Designing a minibinder against single-stranded DNA-binding protein

A lone tryptophan marks this site on single-stranded DNA-binding protein, set in a surface of beta strands among valines, other aromatic rings and charged side chains. The binder is a three-helix protein of 66 residues.

Target: MNKVILVGRLAQDPEVRYTQTGKAVASFNLAVNRYVSQGQQQTDFIPIVAWERLAETCGNNLTKGQRILVEGRLQIRSYETADGQKRRVAEVVALSIEFLERKQTAAAGGGSGSSFDVSSIGSDVFPPEEEIPF

Starting binder: SYREPYREMKDISRRMLREARNPEARAYLRRLLARVEEAERRGGEEGPEAFAALNNALILYEILYQ

Structure prediction before any mutation:
Amino acid sequence: MNKVILVGRLAQDPEVRYTQTGKAVASFNLAVNRYVSQGQQQTDFIPIVAWERLAETCGNNLTKGQRILVEGRLQIRSYETADGQKRRVAEVVALSIEFLERKQTAAAGGGSGSSFDVSSIGSDVFPPEEEIPF
Amino acid sequence: SYREPYREMKDISRRMLREARNPEARAYLRRLLARVEEAERRGGEEGPEAFAALNNALILYEILYQ
Repeated sequence: MNKVILVGRLAQDPEVRYTQTGKAVASFNLAVNRYVSQGQQQTDFIPIVAWERLAETCGNNLTKGQRILVEGRLQIRSYETADGQKRRVAEVVALSIEFLERKQTAAAGGGSGSSFDVSSIGSDVFPPEEEIPF
Repeated sequence: SYREPYREMKDISRRMLREARNPEARAYLRRLLARVEEAERRGGEEGPEAFAALNNALILYEILYQ
């Protein structure tokens, strides 16, 4: 069995791209807090990859700062360094994503109208992210 | 020890900088690598976020061009 379950906030807006075969891919980091001794908190930034329909759902519905639950699997990628050594980097391939924030309970009337901008909730407190140019 | 993820990511980034054909991709990766190196110099609370941004760019590059 290979199962990973994470709760955290998006560290950035999802980057959505399409492969040469036309498959959608979304990539972002999930900021997950760890409790450490003496009241200090540590944040792990866990790379999340989503494919196809889930990738498009991420791009359409998720922005920096949103709180989500990710269920997926651990994948290890190998890279070569400049001197030809192999290095391993972990990522989580998302199988499902659940949105954990309830916007309508904080809003004064009006409800969840289509003009409600989720990005404004988190974007004012985060530095601007430059889009990946490739 | 074996707990030097920033060193490994920097090494991967330097290789990718040599191999990237897109000038904008090279410039972007160079800026992200510089951000990681600056955060390391500060002893930085910004280090994990800078590292994560670099790692995200590397993952996408591998997916798109491998």

Nothing here is measured in a lab: every structure and every outcome is computed. Each mutant is made from the current lead, at first the starting binder, and compared with it.

Does M9Y/I63D/L64D bind at least as well as the current lead?

Prediction: No, it falls far short, and the model cannot place it reliably. In the lead, binder Met9 touches target Val89, while in helix 3 Ile63 rests against the target's Val25, Val49, Trp51 and Arg77, and Leu64 against its Arg17 and Phe134. Putting charges on this largely greasy patch is plausibly costly, though no single mutation can be blamed.

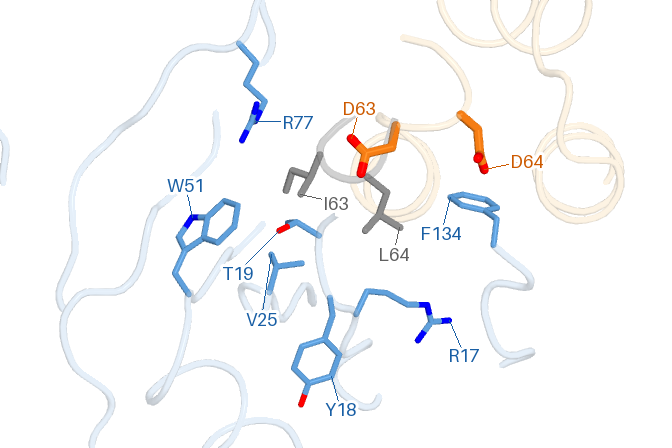
I63D/L64D laid onto the earlier pose near target Arg17, Val25, Trp51 and Phe134, with old side chains gray, new ones orange and target residues blue. These views use one predicted model apiece and draw its polar contacts as dashes; only those that persist from model to model count as bonds in the text.

What does I63V do to the interaction?

Prediction: It loosens it, and the pose becomes uncertain. Valine keeps isoleucine's branched, nonpolar character but is one carbon shorter, so the patch around target Val49 and Trp51 appears sensitive to fit.

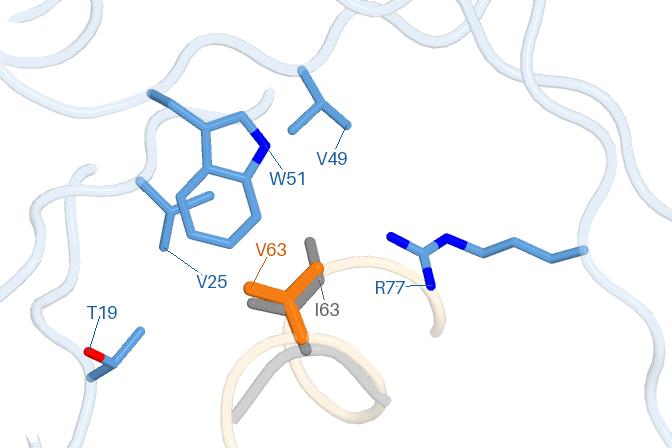
I63V beside target Val25, Val49, Trp51 and Arg77.

Is binding lower or higher after N22Y?

Prediction: Much lower, with no dependable pose. Binder Asn22 lies in a loop and only grazes Phe134 at the end of the target's tail. So faint a contact does not explain the loss.

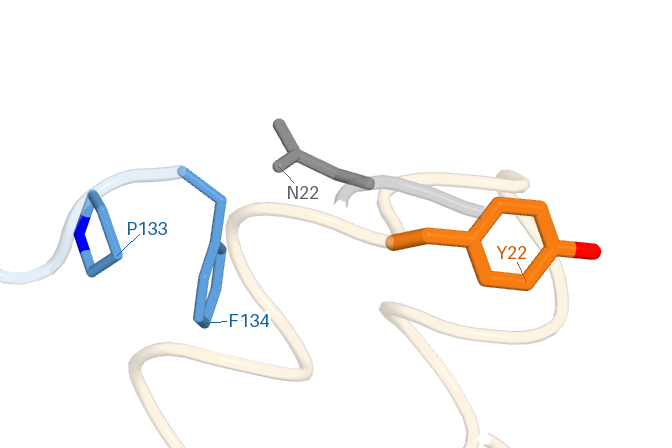
N22Y laid onto the earlier pose near target Pro133 and Phe134.

How does Y61R compare with the current lead?

Prediction: It underperforms badly and finds no clear placement. Binder Tyr61, in helix 3, lies against target Phe134. Arginine replaces that aromatic pairing with a flexible, charged chain, which may suit the spot poorly.

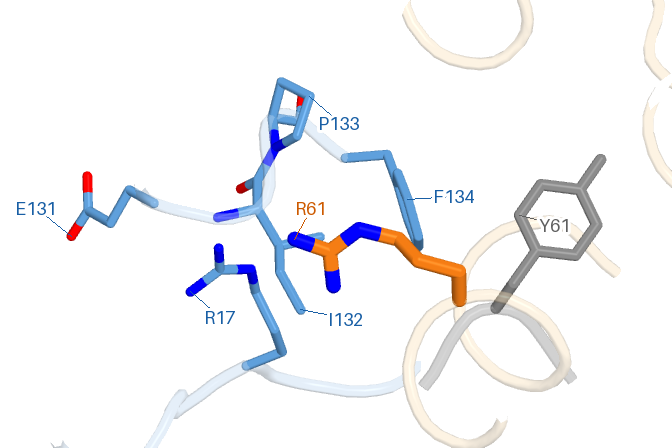
Y61R laid onto the earlier pose near target Arg17 and Phe134.

Does Y28P/R31F/E49D match or beat the current lead?

Prediction: No, it falls short, and its position is unresolved. In the lead's helix 2, Tyr28 meets target Glu130, Ile132 and Pro133, and Arg31 forms a salt bridge with Glu130. Binder Glu49 touches target Phe45. Proline tends to break helices and phenylalanine cannot keep the salt bridge, so either could contribute.

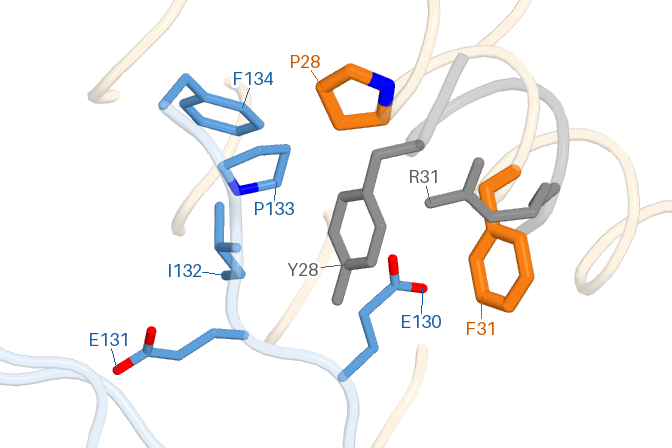
Y28P/R31F laid onto the earlier pose along target Glu130 to Phe134.

What effect does E24M/A52V/L58Y have on the interaction?

Prediction: It loosens it greatly, leaving no trustworthy pose. The lead's Glu24 touches target Pro133, and its Leu58 skims target Tyr79. Its Ala52 sits against target Phe45 and hydrogen-bonds through its backbone to target Asn29. Valine may crowd this close approach, but the mutations cannot be separated.

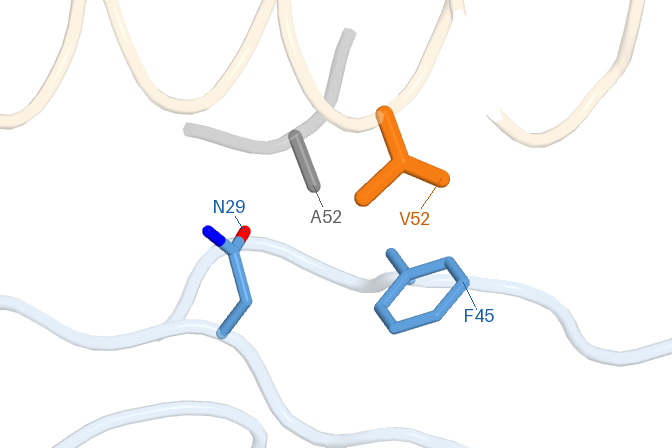
A52V laid onto the earlier pose beside target Asn29 and Phe45.

Does N56L lower or raise binding?

Prediction: It raises it greatly. Binder Asn56, in the middle of helix 3, hydrogen-bonds to target Ser27 and the backbone of Phe28. Leucine gives up those bonds and nestles against the target's Ser27, Phe28, Asn29 and Pro47. Nonpolar bulk seems to serve better here than polar bonds that must compete with water.

The pose also shifts. Binder Leu58 settles on target Tyr79, Ile12 reaches target Thr81, and Asp11 moves from Thr81 to target Ala82. Binder Met9 leaves target Val89, and Arg15 loses its bond to the backbone of target Glu80. This mutant becomes the current lead.

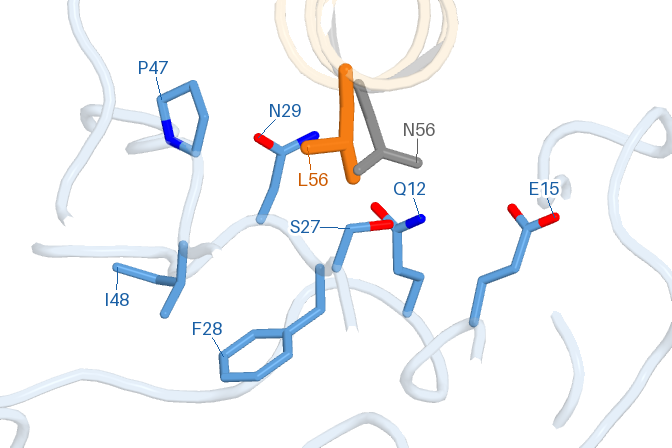
N56L among target Ser27, Phe28, Asn29 and Pro47.

How does N22Q fare against the current lead?

Prediction: About the same. In this pose binder Asn22 just brushes target Gln20. The longer glutamine hydrogen-bonds to it, while binder Asp11 loses target Ala82. An exposed bond at the rim probably adds little, and the mutation is not kept.

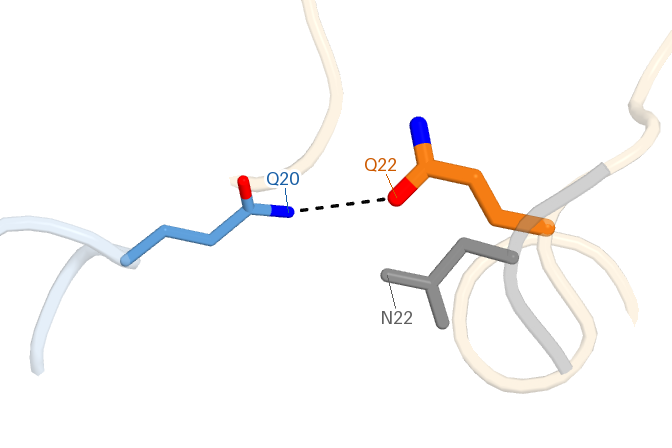
N22Q beside target Gln20.

Is I12A at least as good as the current lead?

Prediction: No, it falls short. Binder Ile12, in helix 1, spans the target's Tyr79, Thr81 and Arg87, whereas alanine reaches only Tyr79. The larger side chain likely helps seat this helix on the strands.

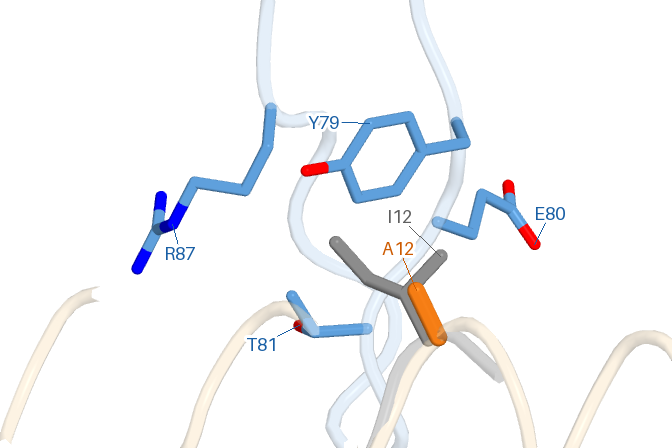
I12A facing target Tyr79, Thr81 and Arg87.

What happens to the interaction with E8R?

Prediction: It loosens sharply. Binder Glu8 forms a salt bridge with target Arg87, and arginine puts a like charge there instead. The pose shifts, breaking the salt bridge from binder Arg15 to target Glu80 and pulling binder Asp11 and Ile12 off target Ala82 and Thr81, respectively. Repulsion probably dislodges helix 1.

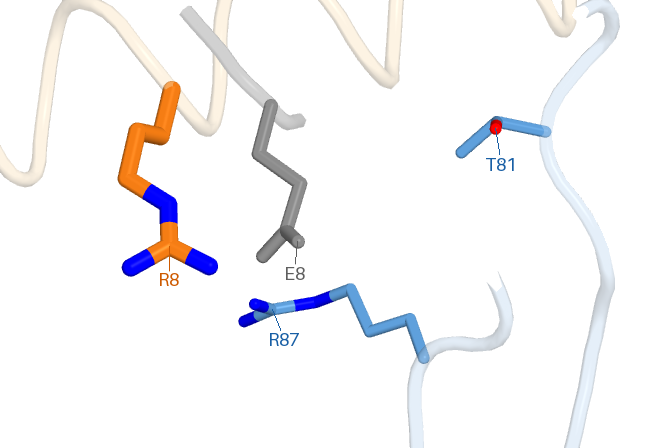
E8R near target Thr81 and Arg87.

Is binding weaker or stronger after M9Q?

Prediction: Much weaker, and the model settles on no pose. Binder Met9 now makes only glancing contact with target Arg87, too little to explain this. Methionine might instead support the binder's own fold.

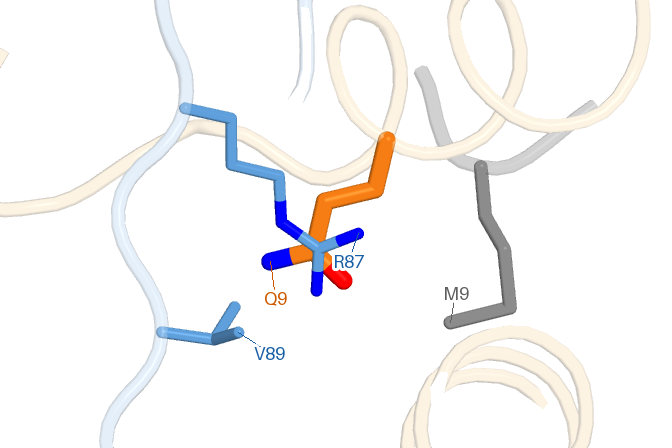
M9Q laid onto the earlier pose near target Arg87 and Val89.

How does A53R/N55L/E62M measure up to the current lead?

Prediction: It does far worse and cannot be positioned with confidence. In the lead's helix 3, Ala53 grazes target Asn29, Asn55 hydrogen-bonds to target Arg87, and Glu62 makes a salt bridge with target Arg77 while touching Tyr79. Leucine and methionine cannot keep those polar links, but this mutant alone does not show which change matters.

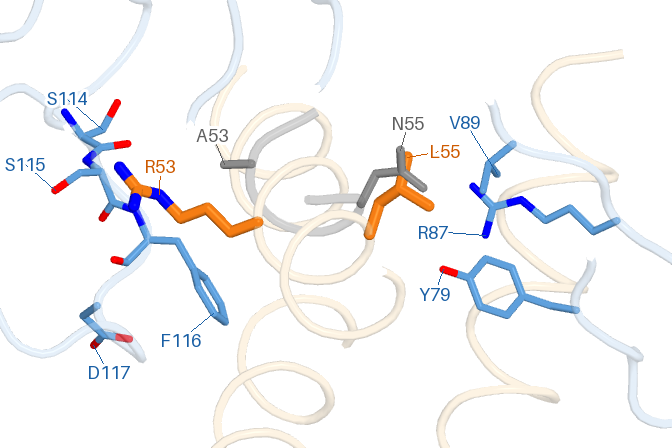
A53R/N55L laid onto the earlier pose, with target Tyr79, Arg87 and Val89.

Does S13V/A53R/L60M clear the bar set by the current lead?

Prediction: Yes, and it surpasses it. Binder position 13 has no lasting target contact before or after. Arg53 hydrogen-bonds to the backbone of target Ala11, despite lying near the like charge of target Lys64. Where Leu60 touches target Glu15, the flexible Met60 lies across the target's Arg17, Val25 and Ser27. Binder Glu62 loses its salt bridge to target Arg77. The new contacts plausibly help, though the credit cannot be divided, and all three mutations pass into the new lead.

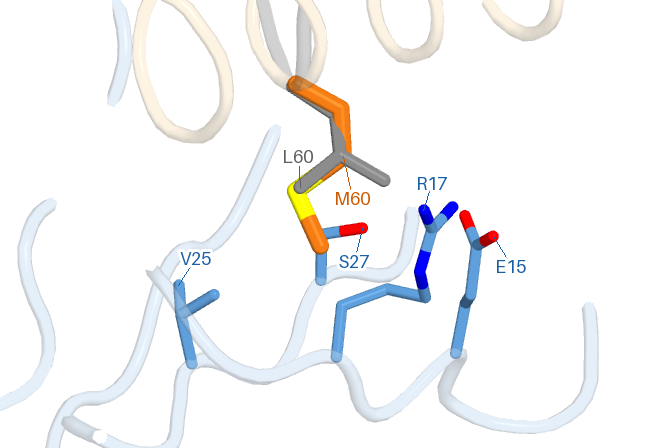
L60M beside target Glu15, Arg17, Val25 and Ser27.

What does E24A/E38A/E62M do to the interaction?

Prediction: Nothing notable; the interaction holds. Binder positions 24 and 38 stay clear of the target. Met62 keeps glutamate's contact with target Tyr79 and adds Arg77. Binder Ile59 trades target Arg77 for Val89, Leu64 gains target Thr19, and Leu58 loses target Tyr79. The lead is unchanged.

With A53R and E62M each tolerated in other company, suspicion for the A53R/N55L/E62M result falls on N55L, although it is never tested alone.

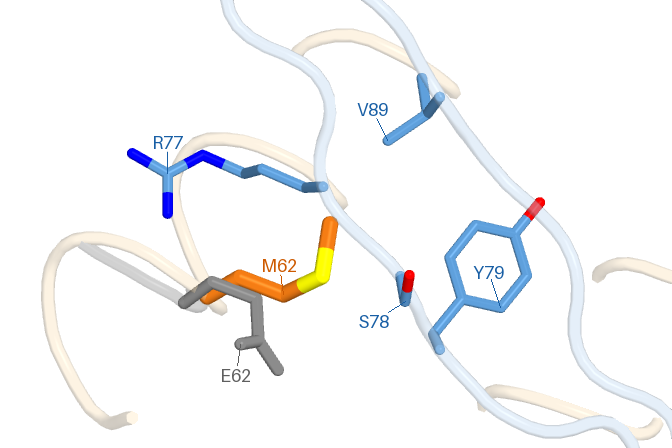
E62M beside target Arg77 and Tyr79.

Does binding go down or up with I63W?

Prediction: Down. The binder's tryptophan keeps target Val49 and Trp51, adds the target's Gln75, Arg77 and Phe134, and hydrogen-bonds to its Glu91. However, it gives up target Val25, and binder Met60 loses target Arg17. Since valine also does worse here, isoleucine's shape seems to matter more than extra contacts.

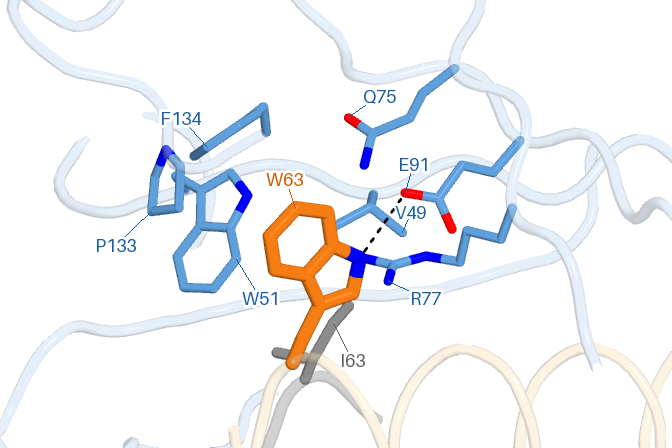
I63W among target Val49, Trp51, Arg77 and Glu91.

How does M16E/A52M/I59V stand against the current lead?

Prediction: It underperforms. Binder Met16 leans on target Tyr79, a contact glutamate loses. Binder Ile59 presses against the target's Pro47, Arg77 and Glu91, while valine only skims its neighbours. Met52 retains the backbone bond to target Asn29 and the contact with Phe45, and adds Pro47. Thinner packing at 16 and 59 is a likely cause, though neither is isolated.

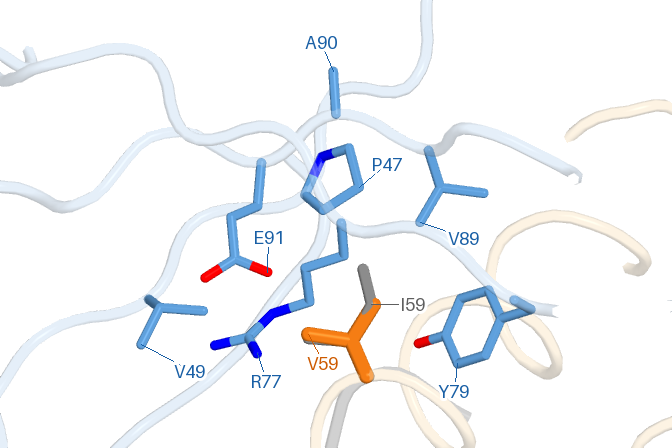
I59V near target Pro47, Val49, Arg77 and Glu91.

The best design overall carries S13V/A53R/N56L/L60M. It is predicted to bind far better than the start, with a confidently modelled interface.

Final binder: SYREPYREMKDIVRRMLREARNPEARAYLRRLLARVEEAERRGGEEGPEAFARLNLALIMYEILYQ

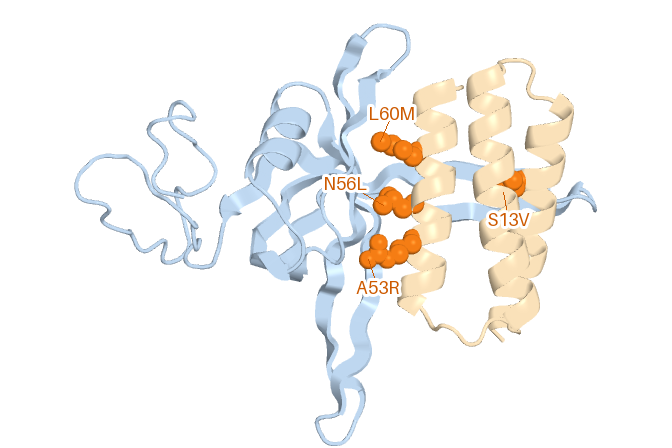
The final complex, with the target pale blue, the binder pale orange and side chains that differ from the start as orange spheres.

What does this target want from a binder? The predictions favor a mostly nonpolar helix 3 laid across the strands. Leucine at binder position 56, against target Ser27, Phe28 and Pro47, gives the clearest gain, and isoleucine at 63 beats both a smaller and a larger residue beside target Trp51. Evidence from combined mutations also supports Ala52, Arg53, Ile59, Met60 and Leu64 in the binder.

On helix 1, the predictions favor Ile12 and probably Met16 against target Tyr79, with Arg15 paired to target Glu80. Glutamate at 8 is preferred to arginine, although its salt bridge is not among the final contacts. They disfavor positive charge facing target Arg87, aspartates on the greasy patch, and smaller side chains at 12 and 63. Binder Met9 and Tyr61 are best left alone and tyrosine avoided at 22, even though the final contacts do not say why.